# A minibinder on the exposed strands of a Psychromonas UBX domain-containing protein

The binder covered an exposed strand edge of the target, a UBX domain-containing protein from Psychromonas, along with the neighbouring sheet face and a nearby loop. Every structure and effect described here came from a computer prediction of the interface, not from measurement.

Target sequence: MINKKLTPFFLVIMSSVFVSACNDQTTVAGAKDDALSLLETEVFYNQKIRLPEGAKLEVRLEDVSKMDVASELISSATREIKSGPPYALQIAFPSKQIKNSHRYSLRASIKVEGKLYFISTTHIDPFAVGIASPIKIKVDPVGGKG

Starting binder, 65 residues: QPEITMTFNAKNLDLTLEELIRFLARLYGKPKSKKDRRRNRRLARQMIRQMERHPDAKYYEFKFQ

Co-folded model of the target and the binder:
Amino acid sequence: MINKKLTPFFLVIMSSVFVSACNDQTTVAGAKDDALSLLETEVFYNQKIRLPEGAKLEVRLEDVSKMDVASELISSATREIKSGPPYALQIAFPSKQIKNSHRYSLRASIKVEGKLYFISTTHIDPFAVGIASPIKIKVDPVGGKG
Amino acid sequence: QPEITMTFNAKNLDLTLEELIRFLARLYGKPKSKKDRRRNRRLARQMIRQMERHPDAKYYEFKFQ
Repeated sequence: MINKKLTPFFLVIMSSVFVSACNDQTTVAGAKDDALSLLETEVFYNQKIRLPEGAKLEVRLEDVSKMDVASELISSATREIKSGPPYALQIAFPSKQIKNSHRYSLRASIKVEGKLYFISTTHIDPFAVGIASPIKIKVDPVGGKG
Repeated sequence: QPEITMTFNAKNLDLTLEELIRFLARLYGKPKSKKDRRRNRRLARQMIRQMERHPDAKYYEFKFQ
């Protein structure tokens, strides 16, 4: 099976409204006409580690409902890392594609030139009752090294 | 401003055309006016035309600044 990844290039200036949608205001009760849902995440590690230039943060939303089958990506977001933790990153997905009968997991990783440096190791259900926003995601060094 | 790349599984974009336009238009931000809304929807339709050129893609990737 040949898998193609489409890469349309659109330069979109993210407005302050999009940044505002990352705070708790988007989770406030009330009517929402939302084709789009956002999760605000905050990724961190506790180690005193300076990352090389070119480090990239990835946050992934995955459907983990199927036993004995690899998880399925819903969406992901990636950005460059230019400072020490914590790292803010929003992840978007179509609202109607989240199903009550499914199980989801939010994961994060840090790579430098494709090499994995940090990975989250705990299951995080981003739709759990009472989950805080931003959702804090701890990542740990691969192999225990920084 | 760091550049953000967003990637979507194509199976989760199996939406009606209007639903897809609304979803993609919101990636440009919440519109502040009817003019912004029309611009964002026009940009969303341009994205959809690009996606239609690659109907077998498993993932669609978009870059934002």

At the start, the binder's first strand ran alongside the target's, with binder T5, T7 and N9 making backbone hydrogen bonds to target T78, S76 and I74. Its first helix lay over target A35 and L36. Each variant was made from the parent, meaning the best design up to that point. Residues below belong to the binder unless marked as the target's.

## The first helix and the loop before it

Due to L15→R, the predicted interaction was severely undermined. This loop leucine had rested against target P94 and K96, and with arginine the binder could not be placed reliably. A positive charge beside the target's lysine may have been the problem. The starting design remained the parent.

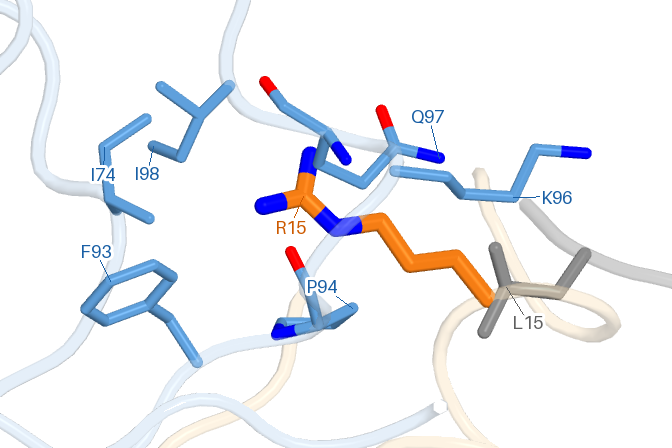
L15→R laid onto the parent's pose near target P94, K96 and Q97, with the old side chain gray, the new one orange and target residues blue. In every panel, a dashed line is a polar contact in that particular model; the discussion ignores those that don't recur across predictions.

With L27→Y assessed, the binder was predicted to outperform the parent. Leucine on the first helix had touched target L36, whereas tyrosine lay against target Q90, and the whole binder sat differently. The longer ring with its polar tip plausibly suited a glutamine neighbour, though the gain may also have come from the new pose. This variant became the parent.

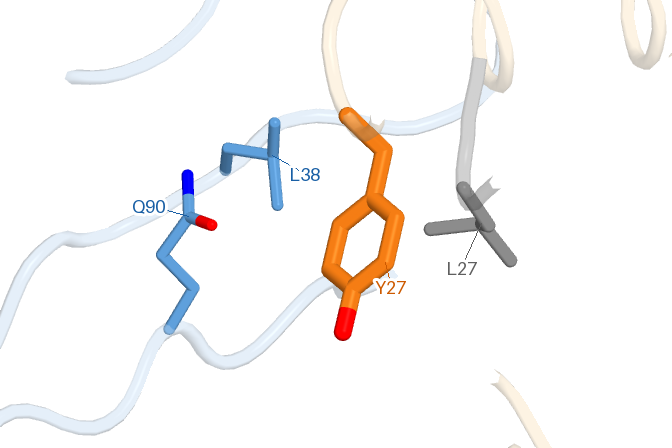
L27→Y with target L38 and Q90, the parent laid onto the variant's pose.

## The pairing strand and the fold around it

The model's output for P2→L + F8→L + K11→I was greatly impaired binding. In the parent, P2 had touched target R79, the K11 backbone had bonded to target Q97, and F8 had nestled among target L36, S75, A92, F93 and P94. No dependable pose emerged for the variant. Leucine may have filled that largely nonpolar pocket poorly, but the three changes could not be separated, and none was kept.

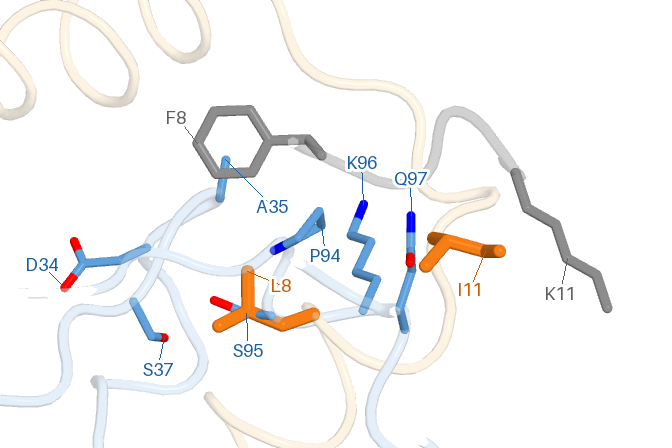
F8→L and K11→I laid onto the parent's pose, near target A35, P94 and Q97.

Upon N9→H, the complex was predicted to form far less readily. At the end of the first strand, asparagine had hydrogen-bonded to target E72 and the backbone of target L73, while its own backbone bonded to target I74 and Q97. Histidine left the binder's placement uncertain and was dropped. Its bulkier ring probably could not fit this close polar network.

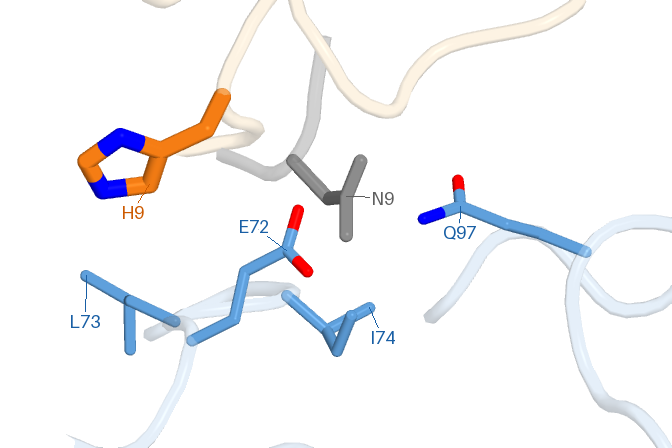
N9→H among target E72, L73, I74 and Q97.

Due to I4→V + I21→L + D56→N, the modelled interaction was reinforced. Valine, which favors strands, kept isoleucine's contact with target L89. Position 21 in the first helix and position 56 in a loop had no lasting contact with the target before or after. Elsewhere, M6 gained packing against target I91 and N9 against target Q97, while F8 lost target F93. The strand may have settled more comfortably, though no single change could be credited. All three were carried into the new parent.

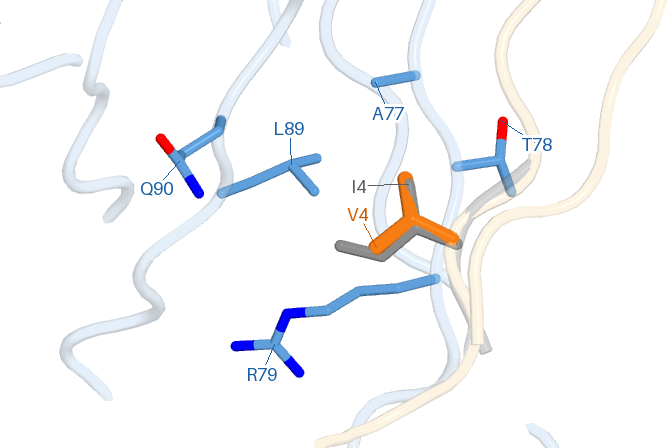
I4→V near target A77, T78 and L89.

When T5→S was assessed, the binder performed like the parent in the prediction. Serine kept the backbone hydrogen bond to target T78, suggesting that threonine's extra methyl group added little to the strand pairing. As with every tie, the parent was retained.

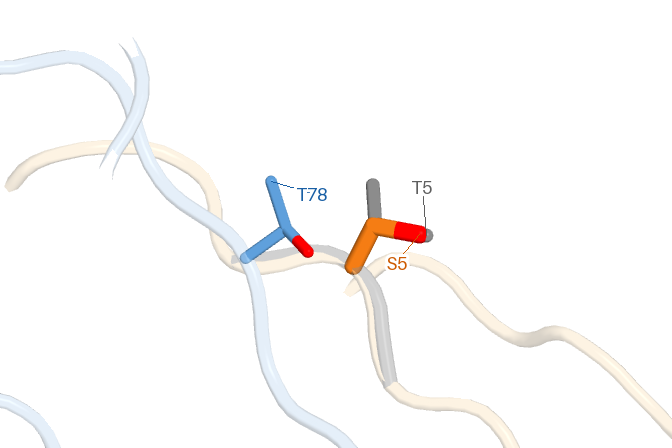
T5→S opposite target T78.

For I48→L, the model returned essentially unaltered binding. Neither side chain made steady contact with the target from the second helix, and exchanging similar hydrophobic residues presumably left the fold intact.

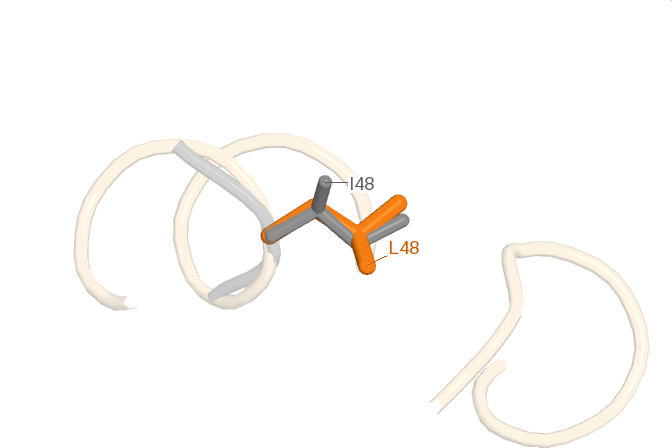
I48→L, the parent laid onto the variant's pose, with no target residue close enough to draw.

## The sheet face and its borders

Upon N9→Y + F23→K + Y59→K, the modelled complex formed much less readily. Tyrosine at position 9 kept the backbone bonds but lost asparagine's hydrogen bonds to target E72 and L73. F23 had covered target L36, L38 and A92. Lysine kept only the first of these, adding a salt bridge to target D34 and a bond to the backbone of target D33. On the second strand, position 59 let go of target L73.

The pose shifted too, parting V4 from target L89 and bringing E3 near the like-charged target E80. The new polar contacts apparently could not repay the lost packing and hydrogen bonds, although each change's share was unclear. The variant was discarded.

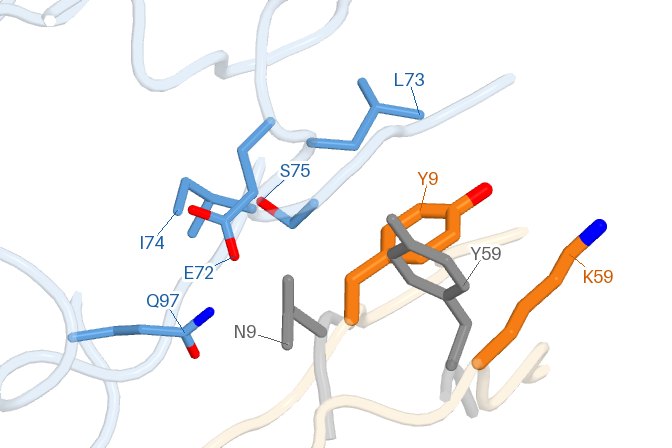
N9→Y and Y59→K near target E72, L73, I74 and Q97.

With F8→M + L15→W + E19→Q, the predicted interaction was largely undisturbed. Methionine retained target L36, A92 and P94 but lost target S75. L15 by now lay against target A35 and L36, and tryptophan kept both while reaching target P94 and bonding to the backbone of target A35. Position 19 stayed against that alanine, and N9 lost its bond to target E72. Flexible, nonpolar methionine seemed an adequate pocket filler, though tryptophan may have offset a loss. The parent stayed.

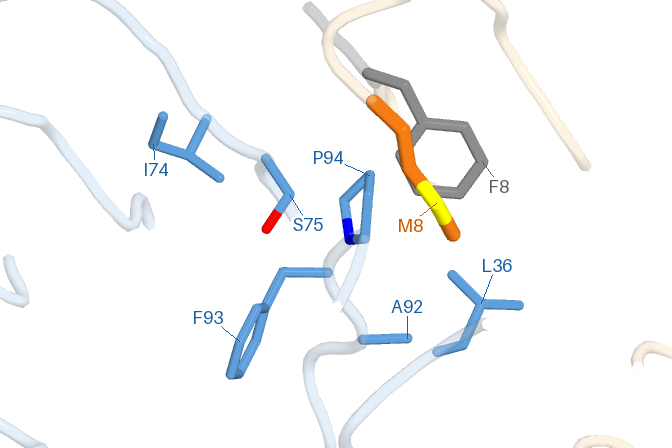
F8→M among target L36, S75, A92 and P94.

On assessment of E3→N, the binder was predicted to match the parent. Both residues, just ahead of the first strand, only grazed target T78, R79 and E80. The pose shifted, but removing so peripheral a charge brought no clear benefit.

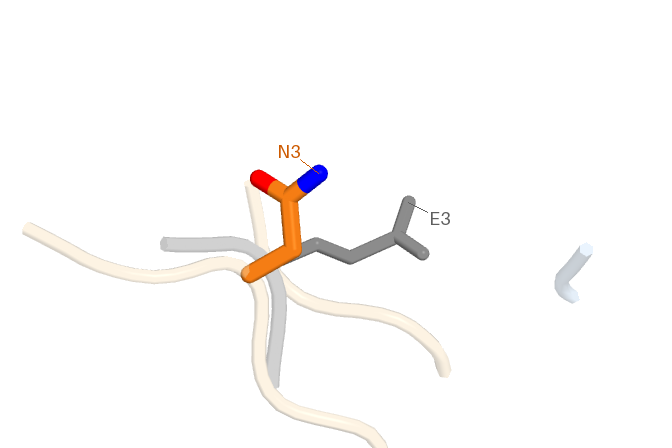
E3→N, the parent laid onto the variant's pose, with no target residue near enough to show.

The model's output for F8→Q was sharply impaired binding. Phenylalanine had filled the space between target L36, S75, A92 and P94, and glutamine gave no trustworthy arrangement of the complex. Glutamine is close to methionine in size, so the likely cost was burying a polar amide among mostly nonpolar neighbours. F8 was retained.

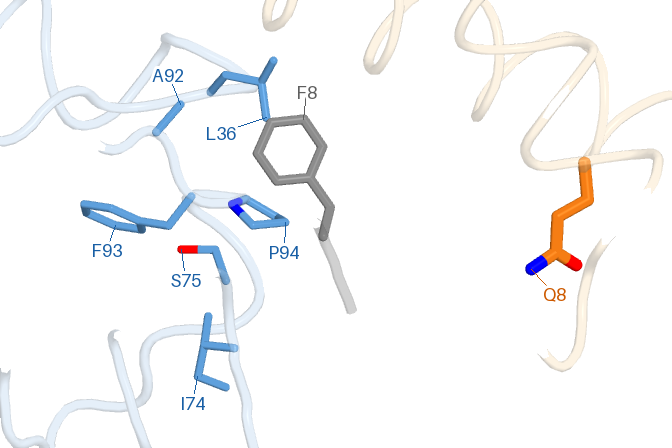
F8→Q laid onto the parent's pose among target L36, S75, A92 and P94.

Upon K11→Q, the complex was expected to form about as readily. This loop position lost its salt bridge to target E72 but kept its backbone bond to target Q97. Salt bridges at an interface rim compete with water, which may explain why this one was dispensable.

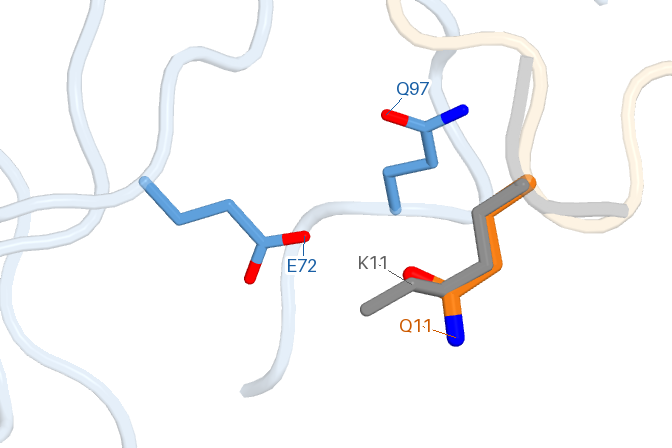
K11→Q beside target E72 and Q97.

## The target loop and the strand side chains nearby

After E19→Q alone, the computed interaction was much as before. Both side chains leaned on target A35 from the first helix, a contact that needs no charge. R22 gained a salt bridge to target D34, without enough effect to displace the parent.

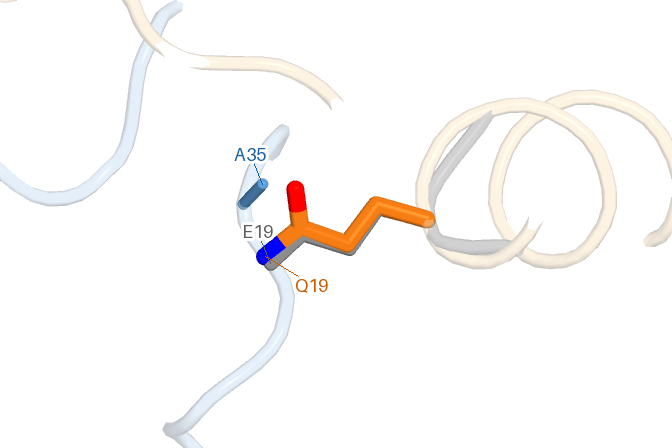
E19→Q next to target A35.

When M6→Q + F8→S + L15→W was assessed, the binder fell far short of the parent in predicted binding. M6 had lain against target A77, I91 and A92, next to the F8 pocket, and L15 against target A35 and L36. The variant found no convincing pose and was dropped. Since tryptophan had been tolerated in another combination, suspicion fell on the polar strand changes, especially serine at position 8, though neither was isolated.

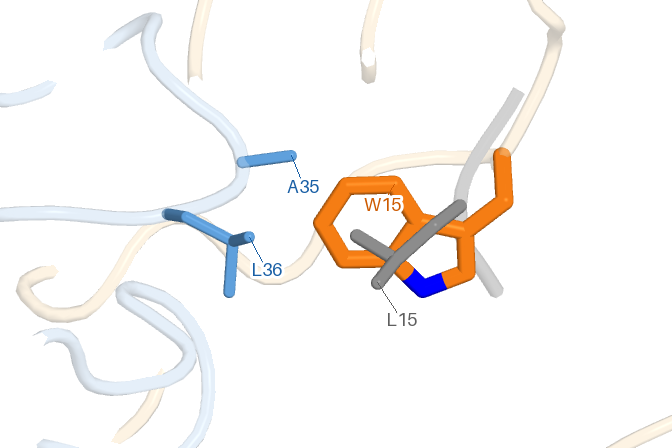
L15→W laid onto the parent's pose beside target A35 and L36.

For L15→A, the model reported roughly unaltered binding. Alanine lost target L36 and only brushed target A35. Meanwhile F8 regained target F93, and R22 bonded to the backbone of target D33 and paired with target D34, perhaps compensating. Bulk thus seemed unnecessary here. The earlier arginine result, obtained from the starting design, more likely reflected what arginine brought than the loss of leucine.

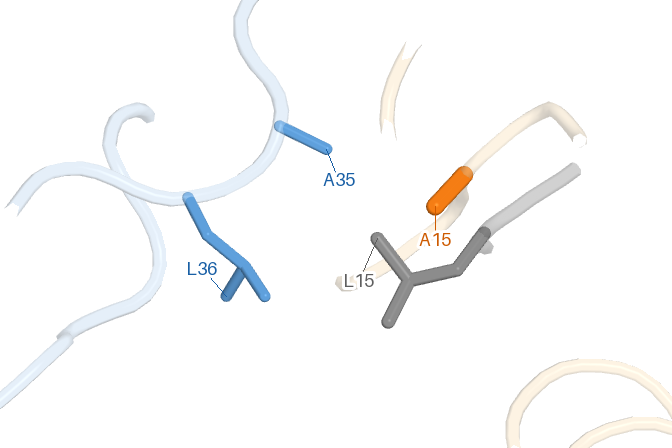
L15→A beside target A35 and L36.

Upon E3→Q + F8→E + F23→G, the complex formed far less readily in the prediction, and no reliable pose remained. E3 had merely skimmed the target, so the other changes were the likelier causes. Glutamate would put a charge in the pocket by target A92 and P94. Glycine removed the ring covering target L36, L38 and A92 and may also have loosened the helix. None was carried forward.

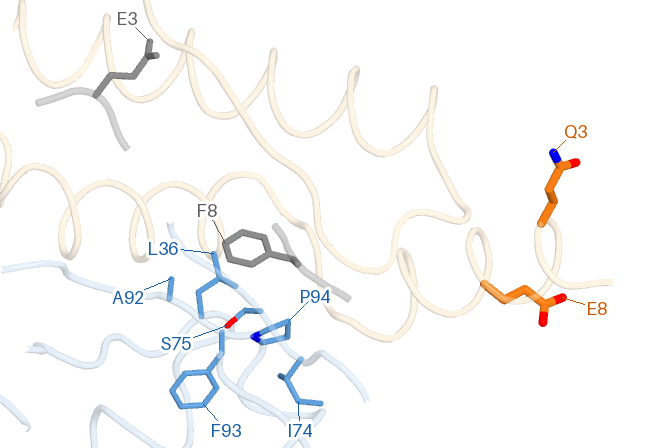
F8→E and E3→Q laid onto the parent's pose, with target L36, S75, A92 and P94.

With M6→A, the modelled interaction was essentially undisturbed. Methionine's packing against target A77, I91 and A92 gave way to glancing contact with target S76 and A77. The contacts did not explain why that loss cost so little. The parent kept its methionine.

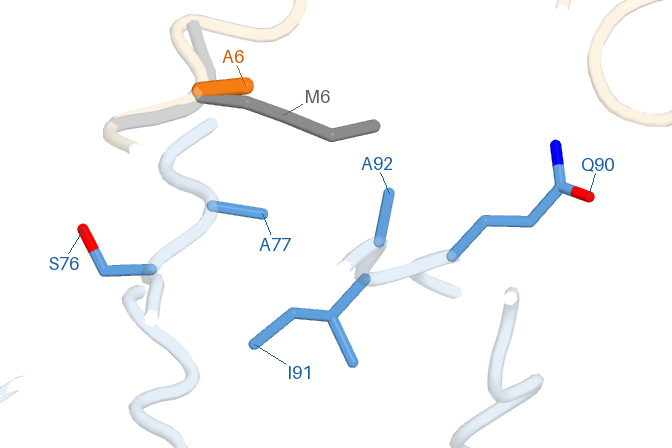
M6→A near target S76, A77, I91 and A92.

## The whole interface

The best design carried I4→V + I21→L + L27→Y + D56→N. It was predicted to bind far better than the start, with a confidently modelled interface.

Final sequence: QPEVTMTFNAKNLDLTLEELLRFLARYYGKPKSKKDRRRNRRLARQMIRQMERHPNAKYYEFKFQ

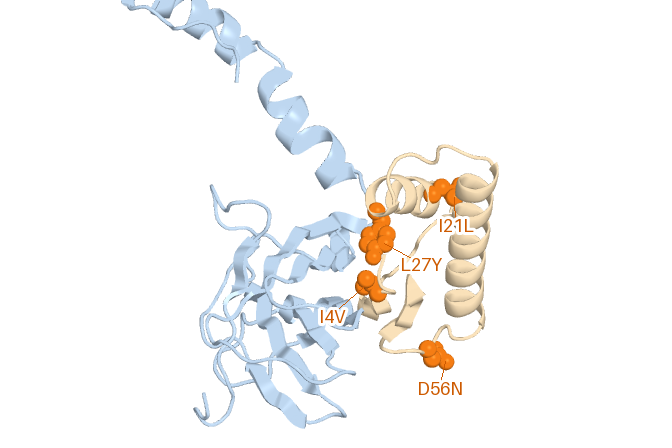
The final complex, with the target pale blue, the binder pale orange and side chains that differ from the start as orange spheres.

The predictions favored a binder strand paired through positions 5, 7 and 9 with the backbone of target T78, S76 and I74. On that strand, they preferred a large nonpolar side chain at position 8, between target L36, A92 and P94, and a compact asparagine at position 9. On the first helix, they favored tyrosine over leucine at position 27, finally lying against target L38 and Q90. Phenylalanine at position 23 covered the adjoining hydrophobic patch, although it was only ever changed in combinations.

Positions 3, 5, 6, 11, 15, 19 and 48 each accepted a substitution with little predicted effect. The predictions argued against polar or charged residues at position 8, rings at position 9, arginine at position 15 in the starting pose and, less certainly, giving up the hydrophobic ring at position 23.